# An antibody Fv against a phage tail assembly protein

The surface this antibody covers on its target, a phage tail assembly protein, is mostly helical, with a few loop residues. It is rich in acidic side chains, interspersed with aliphatic and aromatic ones. The structures and every change in binding described here come from computation, not measurement.

Target sequence: MSQTQSDTFKLSYPFTTAAGTRVEQVELKRLTVKDLKQVRKISKDPADWDEPLIARSTGILPEDLDNMDLTDYMELQKRFQQVTGLGKSDENADAGAGAAGEVV

Starting Fv: VH: EVKLVESGGDLVKPGGSLKLSCAASGFTFSSFKMSWVRQTPDKRLEWVATISYDGSATYYPDSVKGRFTISRDNAKNTLYLQIDSLKSEDTAIYFCARLSVYNVYSYWGQGTSVTVSS VL: DIVMTQSPATLSVTPGDRVSLSCRASQTIGGGVHWYQQKSHESPRLLIKFASQLMSGIPSRFSGSGSGSDFTLSINSVEPEDVGVYYCQNGNTKLVTFGGGTKLEIK

Folding the sequences together gives this model.
């Protein structure tokens, strides 16, 4: 029996998608290996994975993510790592070297 | 490996036309917005066109609107820039670039040189 | 349109110096400011996205900071291979604008 685990994030700056849908909060869904496999078809470079994985987790189209306030997007990135467990960002990494590298 | 290769730059006379091409490989071309950015002789960078991943939306600055047309052929993994009514101020190196969210220019080609001269 | 103003236009330094390159937006913007390095006869290369996120493969001596209208690229110990022009870019709107660049050179 599997359970979809999610996190709901209320936007500080709600926005409207190209299709006219108002977005005031976002539900982040856990992703599966199938999701990662689909994103890897787009690009083999891990630096390219965060945007399409976030789009799949939230159900927000990549082009609509451009309409989100950057403050909300950066918080979404942080919460995405917490909900999905993807990207082994270490907040306590050594100053400089480890903290600058981001894997999604 | 992401690779973008521009071609079609040339020496042309004012009022002429030119079509630039950019061959893309190493990624799923149809999943990314694409852009053209030019570098003028004084080394300034100027954005000149953006196209959505499916080609349904295009964007231009006022300086080139009506003269420049960006297009893409996703079946051929190729980006295009049609440049009409060329002016001397269009002399530049034209770069093909791949965009990420918030207009991050994540990859750039090597550029193709356009010179507009009497 | 958001104008991105970079200063200084040229910065002459000695290897090992700590330097800071300034980029100011004409109005308060979000942190969608990105930084590029262009070496002689090369295309630009993305260094930093979103004001402070260092790209994989870029030396850790590079860092970025700032918010609102004032952004800084720092190099904590300049090396000879850092010679080139550095551009900031506003990515917060569909009307993309670049700063005029700061040329970094070795004395």
């Amino acid at each position: 029996m599997s359970q979809t685990q999610s996190d709901t994030f209320k936007l500080s700056y709600p926005f409207t998608t190209a299709a006219g849908t108002r977005v005031e909060q976002v539900e982040l869904k856990r992703l599966t290996v199938k999701d990662l496999k689909q994103v890897r078809k787009i690009s083999k470079d891990p630096a390219d994975w965060d945007e399409p994985l976030i789009a799949r987790s939230t159900g927000i189209l990549p082009e609509d993510l451009d309409n989100m306030d950057l403050t909300d997007y950066m918080e979404l990135q942080k919460r995405f790592q917490q909900v999905t467990g993807l990207g082994k960002s270490d907040e306590n990494a050594d100053a400089g070297a480890g903290a600058a590298g981001e894997v999604v | 490996e992401v690779k973008l290769v521009e071609s079609g730059g040339d020496l042309v006379k004012p009022g002429g036309s030119l079509k630039l091409s950019c061959a893309a490989s190493g990624f799923t071309f149809s999943s990314f917005k694409m852009s053209w950015v030019r570098q003028t002789p004084d080394k300034r960078l100027e954005w000149v066109a953006t196209i959505s991943y499916d080609g349904s939306a295009t964007y231009y600055p006022d300086s080139v609107k009506g003269r420049f047309t960006i297009s893409r052929d996703n079946a051929k993994n190729t980006l295009y820039l049609q440049i009409d009514s060329l002016k001397s101020e269009d002399t530049a190196i034209y770069f093909c670039a791949r965009l990420s969210v918030y207009n991050v220019y994540s990859y750039w080609g090597q550029g193709t040189s356009v010179t507009v001269s009497s | 349109d958001i104008v991105m103003t970079q200063s200084p236009a040229t910065l002459s330094v000695t290897p090992g110096d700590r330097v800071s390159l300034s980029c100011r937006a004409s109005q308060t913007i979000g942190g969608g400011v990105h930084w590029y390095q262009q070496k002689s006869h090369e295309s630009p290369r993305l260094l930093i996205k979103f004001a402070s996120q260092l790209m994989s493969g870029i030396p850790s001596r590079f860092s970025g900071s700032g918010s609102g209208s004032d952004f800084t690229l720092s190099i904590n110990s300049v090396e000879p291979e850092d010679v080139g022009v550095y551009y900031c870019q506003n990515g917060n709107t569909k009307l993309v604008t670049f700063g005029g660049g700061t040329k970094l050179e070795i004395k």

H: and L: mark the antibody's heavy and light chains, and residues without a prefix belong to the target. Numbering runs sequentially along each chain and follows no antibody convention. Each design is made from, and compared with, the best one so far, which we call the reference.

## 1. L:Phe50Tyr

Consider L:Phe50Tyr. Relative to the starting design, predicted affinity is essentially unchanged. This CDR-L2 ring rests against Leu70 and Tyr73, and tyrosine does the same, with no partner apparent for its hydroxyl. Elsewhere, H:Tyr102 picks up a hydrogen bond to the Asp69 backbone without evident benefit. We keep the phenylalanine.

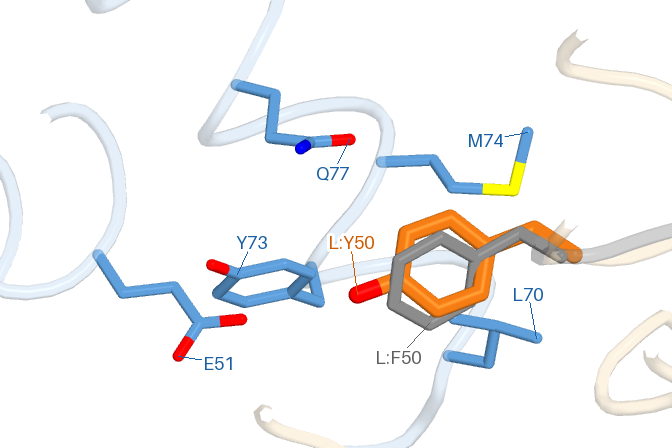
L:Phe50Tyr near Leu70 and Tyr73, with the old side chain in gray, the new one in orange and target residues in blue. Only one of the repeated predictions is pictured each time, with dashes for its possible hydrogen bonds; only those that persist from model to model count as bonds in the text.

## 2. H:Tyr102Glu + L:Leu54Gln

H:Tyr102Glu + L:Leu54Gln gives a large predicted loss of affinity. In the reference, H:Tyr102 of CDR-H3 lies against Leu70 and Tyr73, hydrogen-bonds to the Met68 backbone and uses its own backbone to bond with Asp66. L:Leu54, in CDR-L2, has no consistent contact.

The variant cannot be placed reliably on the target. Trading a ring for a carboxylate among hydrophobic and acidic neighbours is the likelier cause, though the mutations are not separated. Neither is kept.

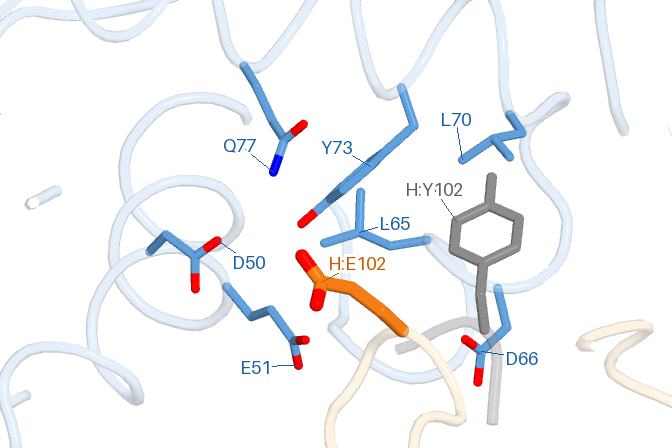
H:Tyr102Glu, overlaid on the reference pose, with target residues including Asp66, Leu70 and Tyr73.

## 3. H:Ser106Arg

With H:Ser106Arg, the binder is expected to hold the target about as well as before. This CDR-H3 serine makes no stable contact, whereas arginine reaches Asp45 and forms a salt bridge. The charges are complementary, but the cost of desolvating them and ordering a long side chain may cancel the benefit. The reference stands.

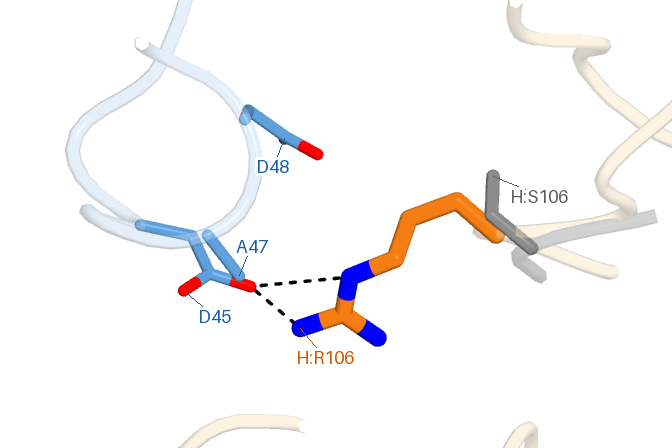
H:Ser106Arg near the target's Asp45, Ala47 and Asp48.

## 4. H:Lys33Arg

In the modelled complex, the H:Lys33Arg variant binds more favorably than the reference. Lysine at this CDR-H1 position already forms a salt bridge with Asp66, and arginine preserves it. The planar guanidinium can offer a carboxylate paired hydrogen bonds, which may make this a better version of the same interaction. L:Phe50 also gains contact with Met74, so a small adjustment across the interface could contribute. This design becomes the reference.

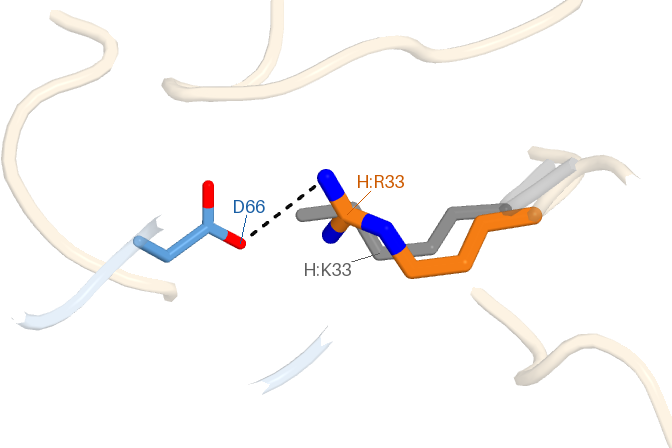
H:Lys33Arg beside the target's Asp66.

## 5. L:Lys49Tyr + L:Phe50Met

What L:Lys49Tyr + L:Phe50Met produces is much weaker predicted binding. In the current reference, the framework residue L:Lys49 forms a salt bridge with Asp50, while L:Phe50 touches Leu70, Tyr73 and Met74. The mutations remove the positive charge and exchange a rigid ring for a flexible chain, and no convincing binding mode emerges. Either loss could be responsible, and both mutations are dropped.

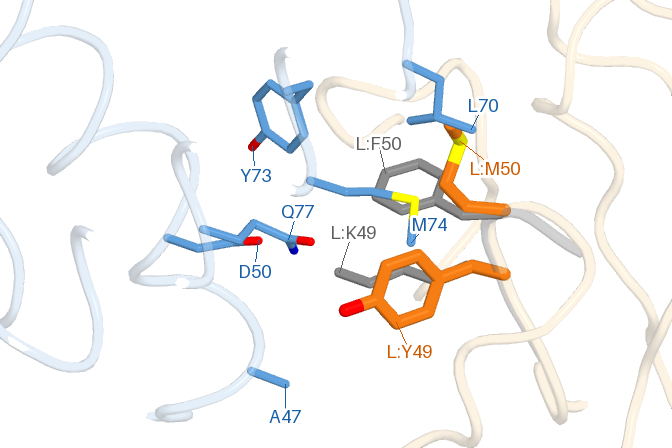
L:Lys49Tyr + L:Phe50Met, overlaid on the reference pose, near Asp50, Leu70, Tyr73 and Met74.

## 6. H:Tyr102Phe

Given H:Tyr102Phe, the variant is expected to roughly equal the reference in binding. Here the tyrosine touches Leu70 and hydrogen-bonds to the backbones of Met68 and Leu70. Phenylalanine gives up those bonds but fits against Met68, Asp69, Leu70 and Tyr73, and the bond from its own backbone to Asp66 survives. Broader packing seems to compensate, suggesting that the hydroxyl is dispensable. The reference is unchanged.

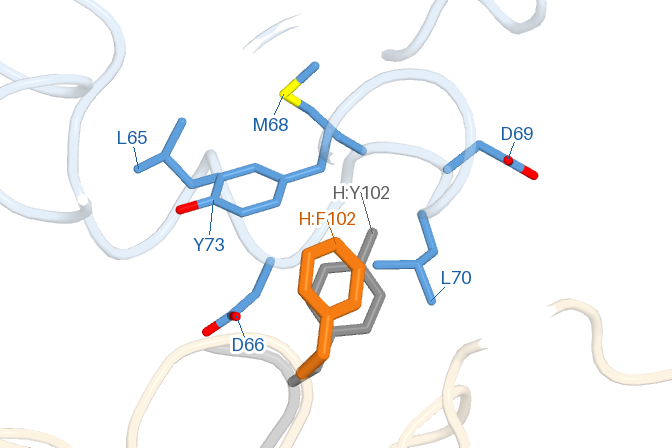
H:Tyr102Phe among the target's Asp66, Met68, Asp69, Leu70 and Tyr73.

## 7. H:Phe32Tyr

Consider H:Phe32Tyr. Predicted affinity falls far below that of the reference. H:Phe32, in CDR-H1, leans on Ile42, and with tyrosine there the complex can no longer be modelled with confidence. The added hydroxyl might crowd a neighbour or be buried without a partner, but the contacts do not tell us. The same substitution is neutral at L:50, so its effect evidently depends on the surroundings. H:Phe32 stays.

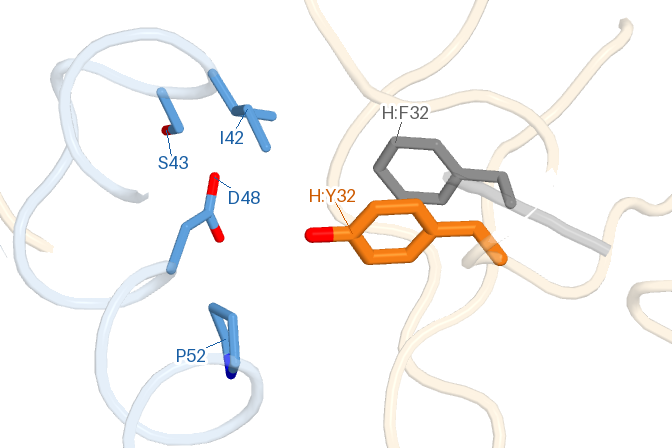
H:Phe32Tyr near the target's Ile42, Ser43, Asp48 and Pro52.

## 8. H:Thr28Tyr + L:Phe50Pro

For H:Thr28Tyr + L:Phe50Pro, the prediction is a steep loss of affinity. H:Thr28, in CDR-H1, hydrogen-bonds to the Lys41 backbone and meets Ile42 through both packing and a backbone-to-backbone bond. L:Phe50 covers Leu70, Tyr73 and Met74.

The variant has no dependable pose. Tyrosine is much bulkier than threonine, while proline removes the light-chain ring and constrains the CDR-L2 backbone. This design alone cannot apportion the damage, and we keep neither mutation.

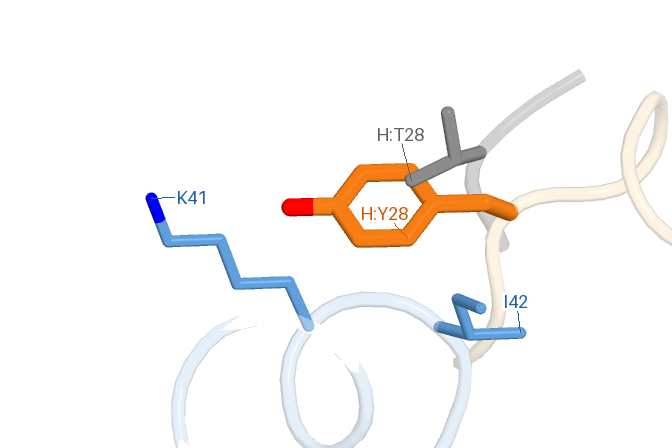
H:Thr28Tyr beside the target's Lys41 and Ile42.

## 9. H:Thr28Trp + L:Gly31Tyr

With H:Thr28Trp + L:Gly31Tyr, the binder may well engage the target much as the reference does. Tryptophan loses threonine's hydrogen bond to Lys41 but lies against Lys41 and Ile42, retaining the backbone bond to the latter. In CDR-L1, where glycine only grazes Leu70, tyrosine reaches Met74. H:Tyr102 also swaps its backbone partner Leu70 for Leu65.

These changes may offset one another, and the reference stands. Since H:28 can accommodate a large ring here, L:Phe50Pro becomes the stronger suspect in design 8.

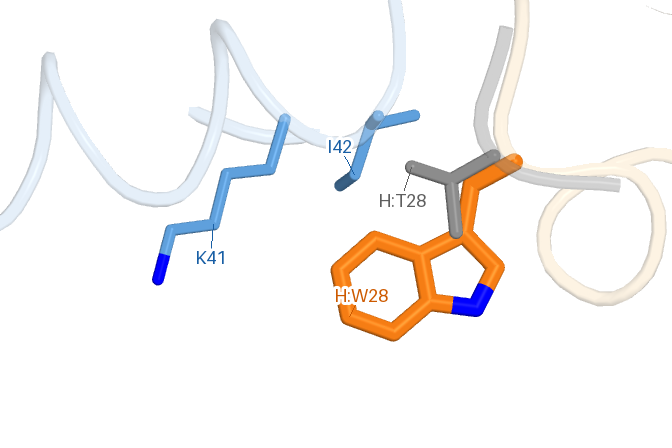
H:Thr28Trp beside the target's Lys41 and Ile42.

## 10. L:Gln53Leu

In the calculations, the L:Gln53Leu variant binds far less favorably than the reference. The CDR-L2 glutamine hydrogen-bonds to Gln77, and once it is replaced the binder's position becomes uncertain. Leucine is similar in size but can neither donate nor accept a side-chain hydrogen bond, so this spot probably needs a polar partner. The glutamine is retained.

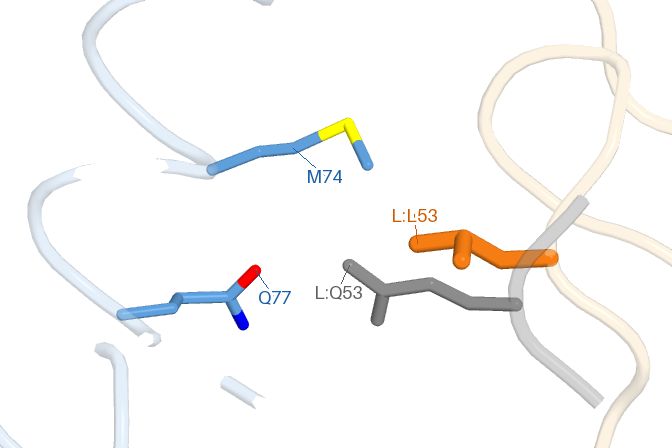
L:Gln53Leu near the target's Met74 and Gln77.

## 11. H:Tyr53Asn + H:Ser100Gly

What follows from H:Tyr53Asn + H:Ser100Gly is far weaker predicted binding. H:Tyr53, in CDR-H2, sits against Pro62 and Glu63, while H:Ser100, in CDR-H3, just brushes Glu51. The model finds no trustworthy arrangement for the variant. Asparagine offers much less packing surface than a ring, and glycine could loosen CDR-H3, so either may be at fault. Both are discarded.

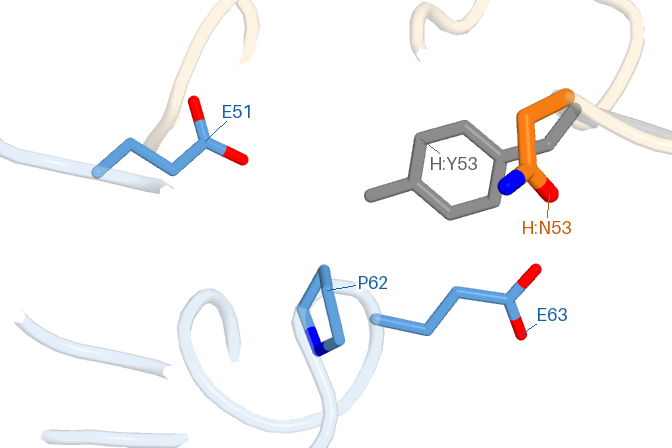
H:Tyr53Asn, overlaid on the reference pose, near the target's Glu51, Pro62 and Glu63.

## 12. H:Val101Ser + H:Tyr102Asn

Given H:Val101Ser + H:Tyr102Asn, the variant is expected to fall well short of the reference. H:Val101 nestles against Glu51, Leu65 and Tyr73, with a backbone hydrogen bond to Glu51. Beside it, H:Tyr102 contacts Leu70 and bonds to Asp66, Met68 and Leu70.

With both residues smaller and polar, no well-defined complex is obtained. The backbone bonds remain chemically possible, which suggests that this part of CDR-H3 also depends on nonpolar bulk. The individual effects are unresolved, and the reference stands.

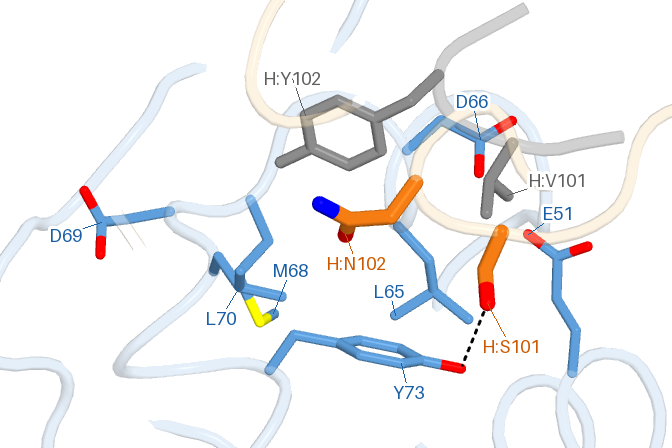
H:Val101Ser + H:Tyr102Asn among target residues including Glu51, Leu65, Leu70 and Tyr73.

## 13. H:Ser31Ile

Consider H:Ser31Ile. Relative to the reference, computed affinity is sharply lowered. This CDR-H1 serine touches Ile42, so a hydrophobic replacement looks reasonable, yet the variant cannot be positioned with confidence. Branching at the beta carbon might disturb the loop or crowd its neighbours, although the contacts leave the cause open. We keep the serine.

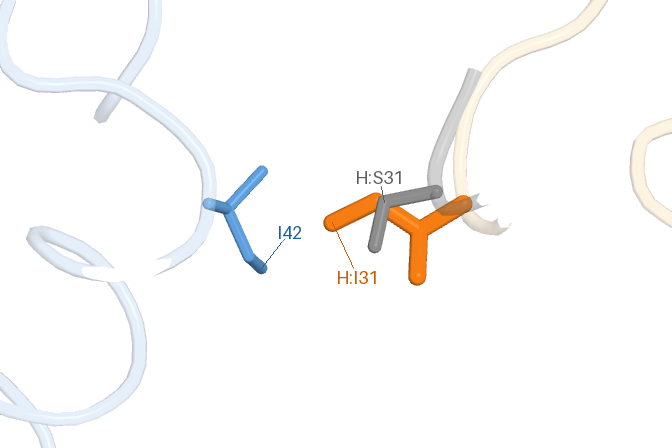
H:Ser31Ile, overlaid on the reference pose, beside the target's Ile42.

## 14. H:Val101Ile + H:Tyr102Phe

H:Val101Ile + H:Tyr102Phe yields a large predicted gain in affinity. Isoleucine keeps valine's backbone bond to Glu51 and its packing with Glu51, Leu65 and Tyr73, and extends to Asp66. Phenylalanine again loses the bonds to the Met68 and Leu70 backbones, but lies against Met68, Leu70 and Tyr73 and keeps its backbone bond to Asp66.

H:Tyr102Phe alone is neutral against this same reference, so the gain appears to require H:Val101Ile, by itself or in cooperation with the phenylalanine. Its extra carbon plausibly fills space that valine leaves open. Both mutations enter the new reference.

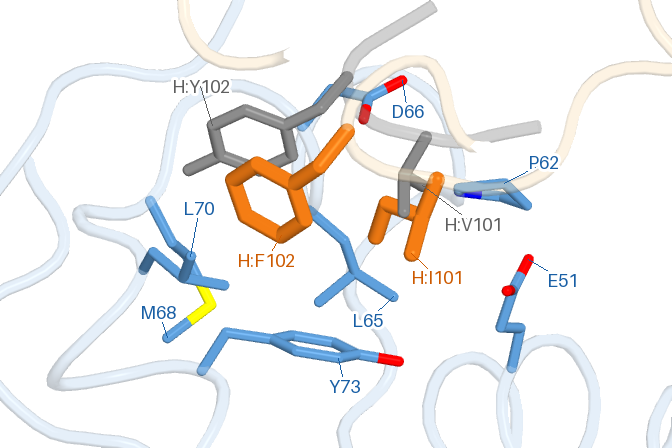
H:Val101Ile + H:Tyr102Phe among the target's Glu51, Leu65, Asp66, Met68, Leu70 and Tyr73.

## 15. H:Ser31Leu + H:Tyr107Glu

With H:Ser31Leu + H:Tyr107Glu, the binder is predicted to bind less tightly than the reference. Leucine maintains serine's contact with Ile42, and the pose survives, so added size alone probably does not explain design 13. In CDR-H3, H:Tyr107 hydrogen-bonds to Asp45, whereas glutamate puts a negative charge close to that carboxylate. Repulsion is the most natural explanation, though leucine may share the cost. Neither mutation is kept.

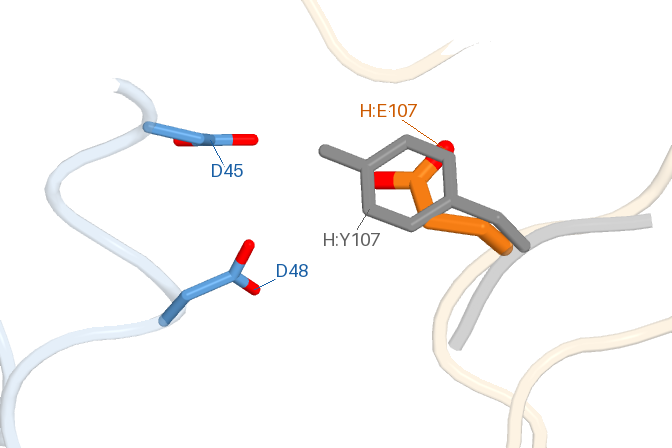
H:Tyr107Glu near the target's Asp45 and Asp48.

## The final design

The best design is number 14, carrying H:Lys33Arg + H:Val101Ile + H:Tyr102Phe. It is predicted to bind far better than the starting Fv, and its interface is modelled with moderate confidence.

Final Fv: VH: EVKLVESGGDLVKPGGSLKLSCAASGFTFSSFRMSWVRQTPDKRLEWVATISYDGSATYYPDSVKGRFTISRDNAKNTLYLQIDSLKSEDTAIYFCARLSIFNVYSYWGQGTSVTVSS VL: DIVMTQSPATLSVTPGDRVSLSCRASQTIGGGVHWYQQKSHESPRLLIKFASQLMSGIPSRFSGSGSGSDFTLSINSVEPEDVGVYYCQNGNTKLVTFGGGTKLEIK

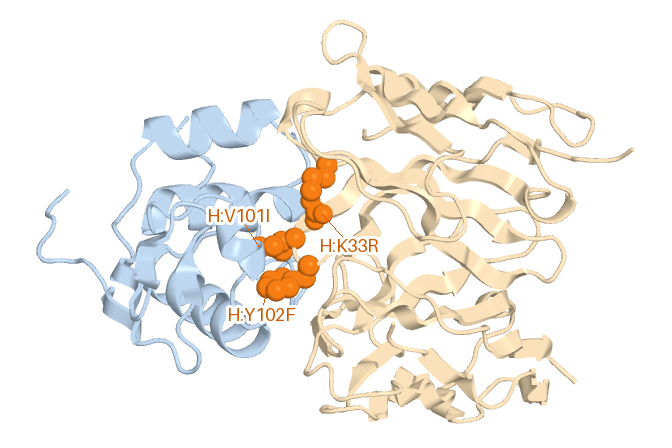
The final complex, with the target in pale blue, the binder in pale orange and the side chains that differ from the start as orange spheres.

## What this target wants

The predictions favor close nonpolar packing over Leu65, Met68, Leu70, Tyr73 and Met74. The best combination is isoleucine at H:101 and phenylalanine at H:102, whose backbones also bond to Glu51 and Asp66, respectively. At L:50, either phenylalanine or tyrosine serves. Around Ile42, the models favor retaining H:Phe32 and H:Ser31, while H:28 seems more tolerant of size.

The acidic residues call for positive charges or hydrogen-bond donors: arginine at H:33 for Asp66, H:Arg98 for Asp48 and H:Tyr107 for Asp45. Gln77 appears to need a polar partner such as L:Gln53. An additional salt bridge, as at H:106, does not necessarily help.

The clearest things to avoid are tyrosine at H:32, isoleucine at H:31 and leucine at L:53. On the less direct evidence of paired mutations, the predictions also disfavor small polar or acidic residues at H:101 and H:102, negative charge beside Asp45, and loss of the rings at L:50 and H:53 or the charge at L:49.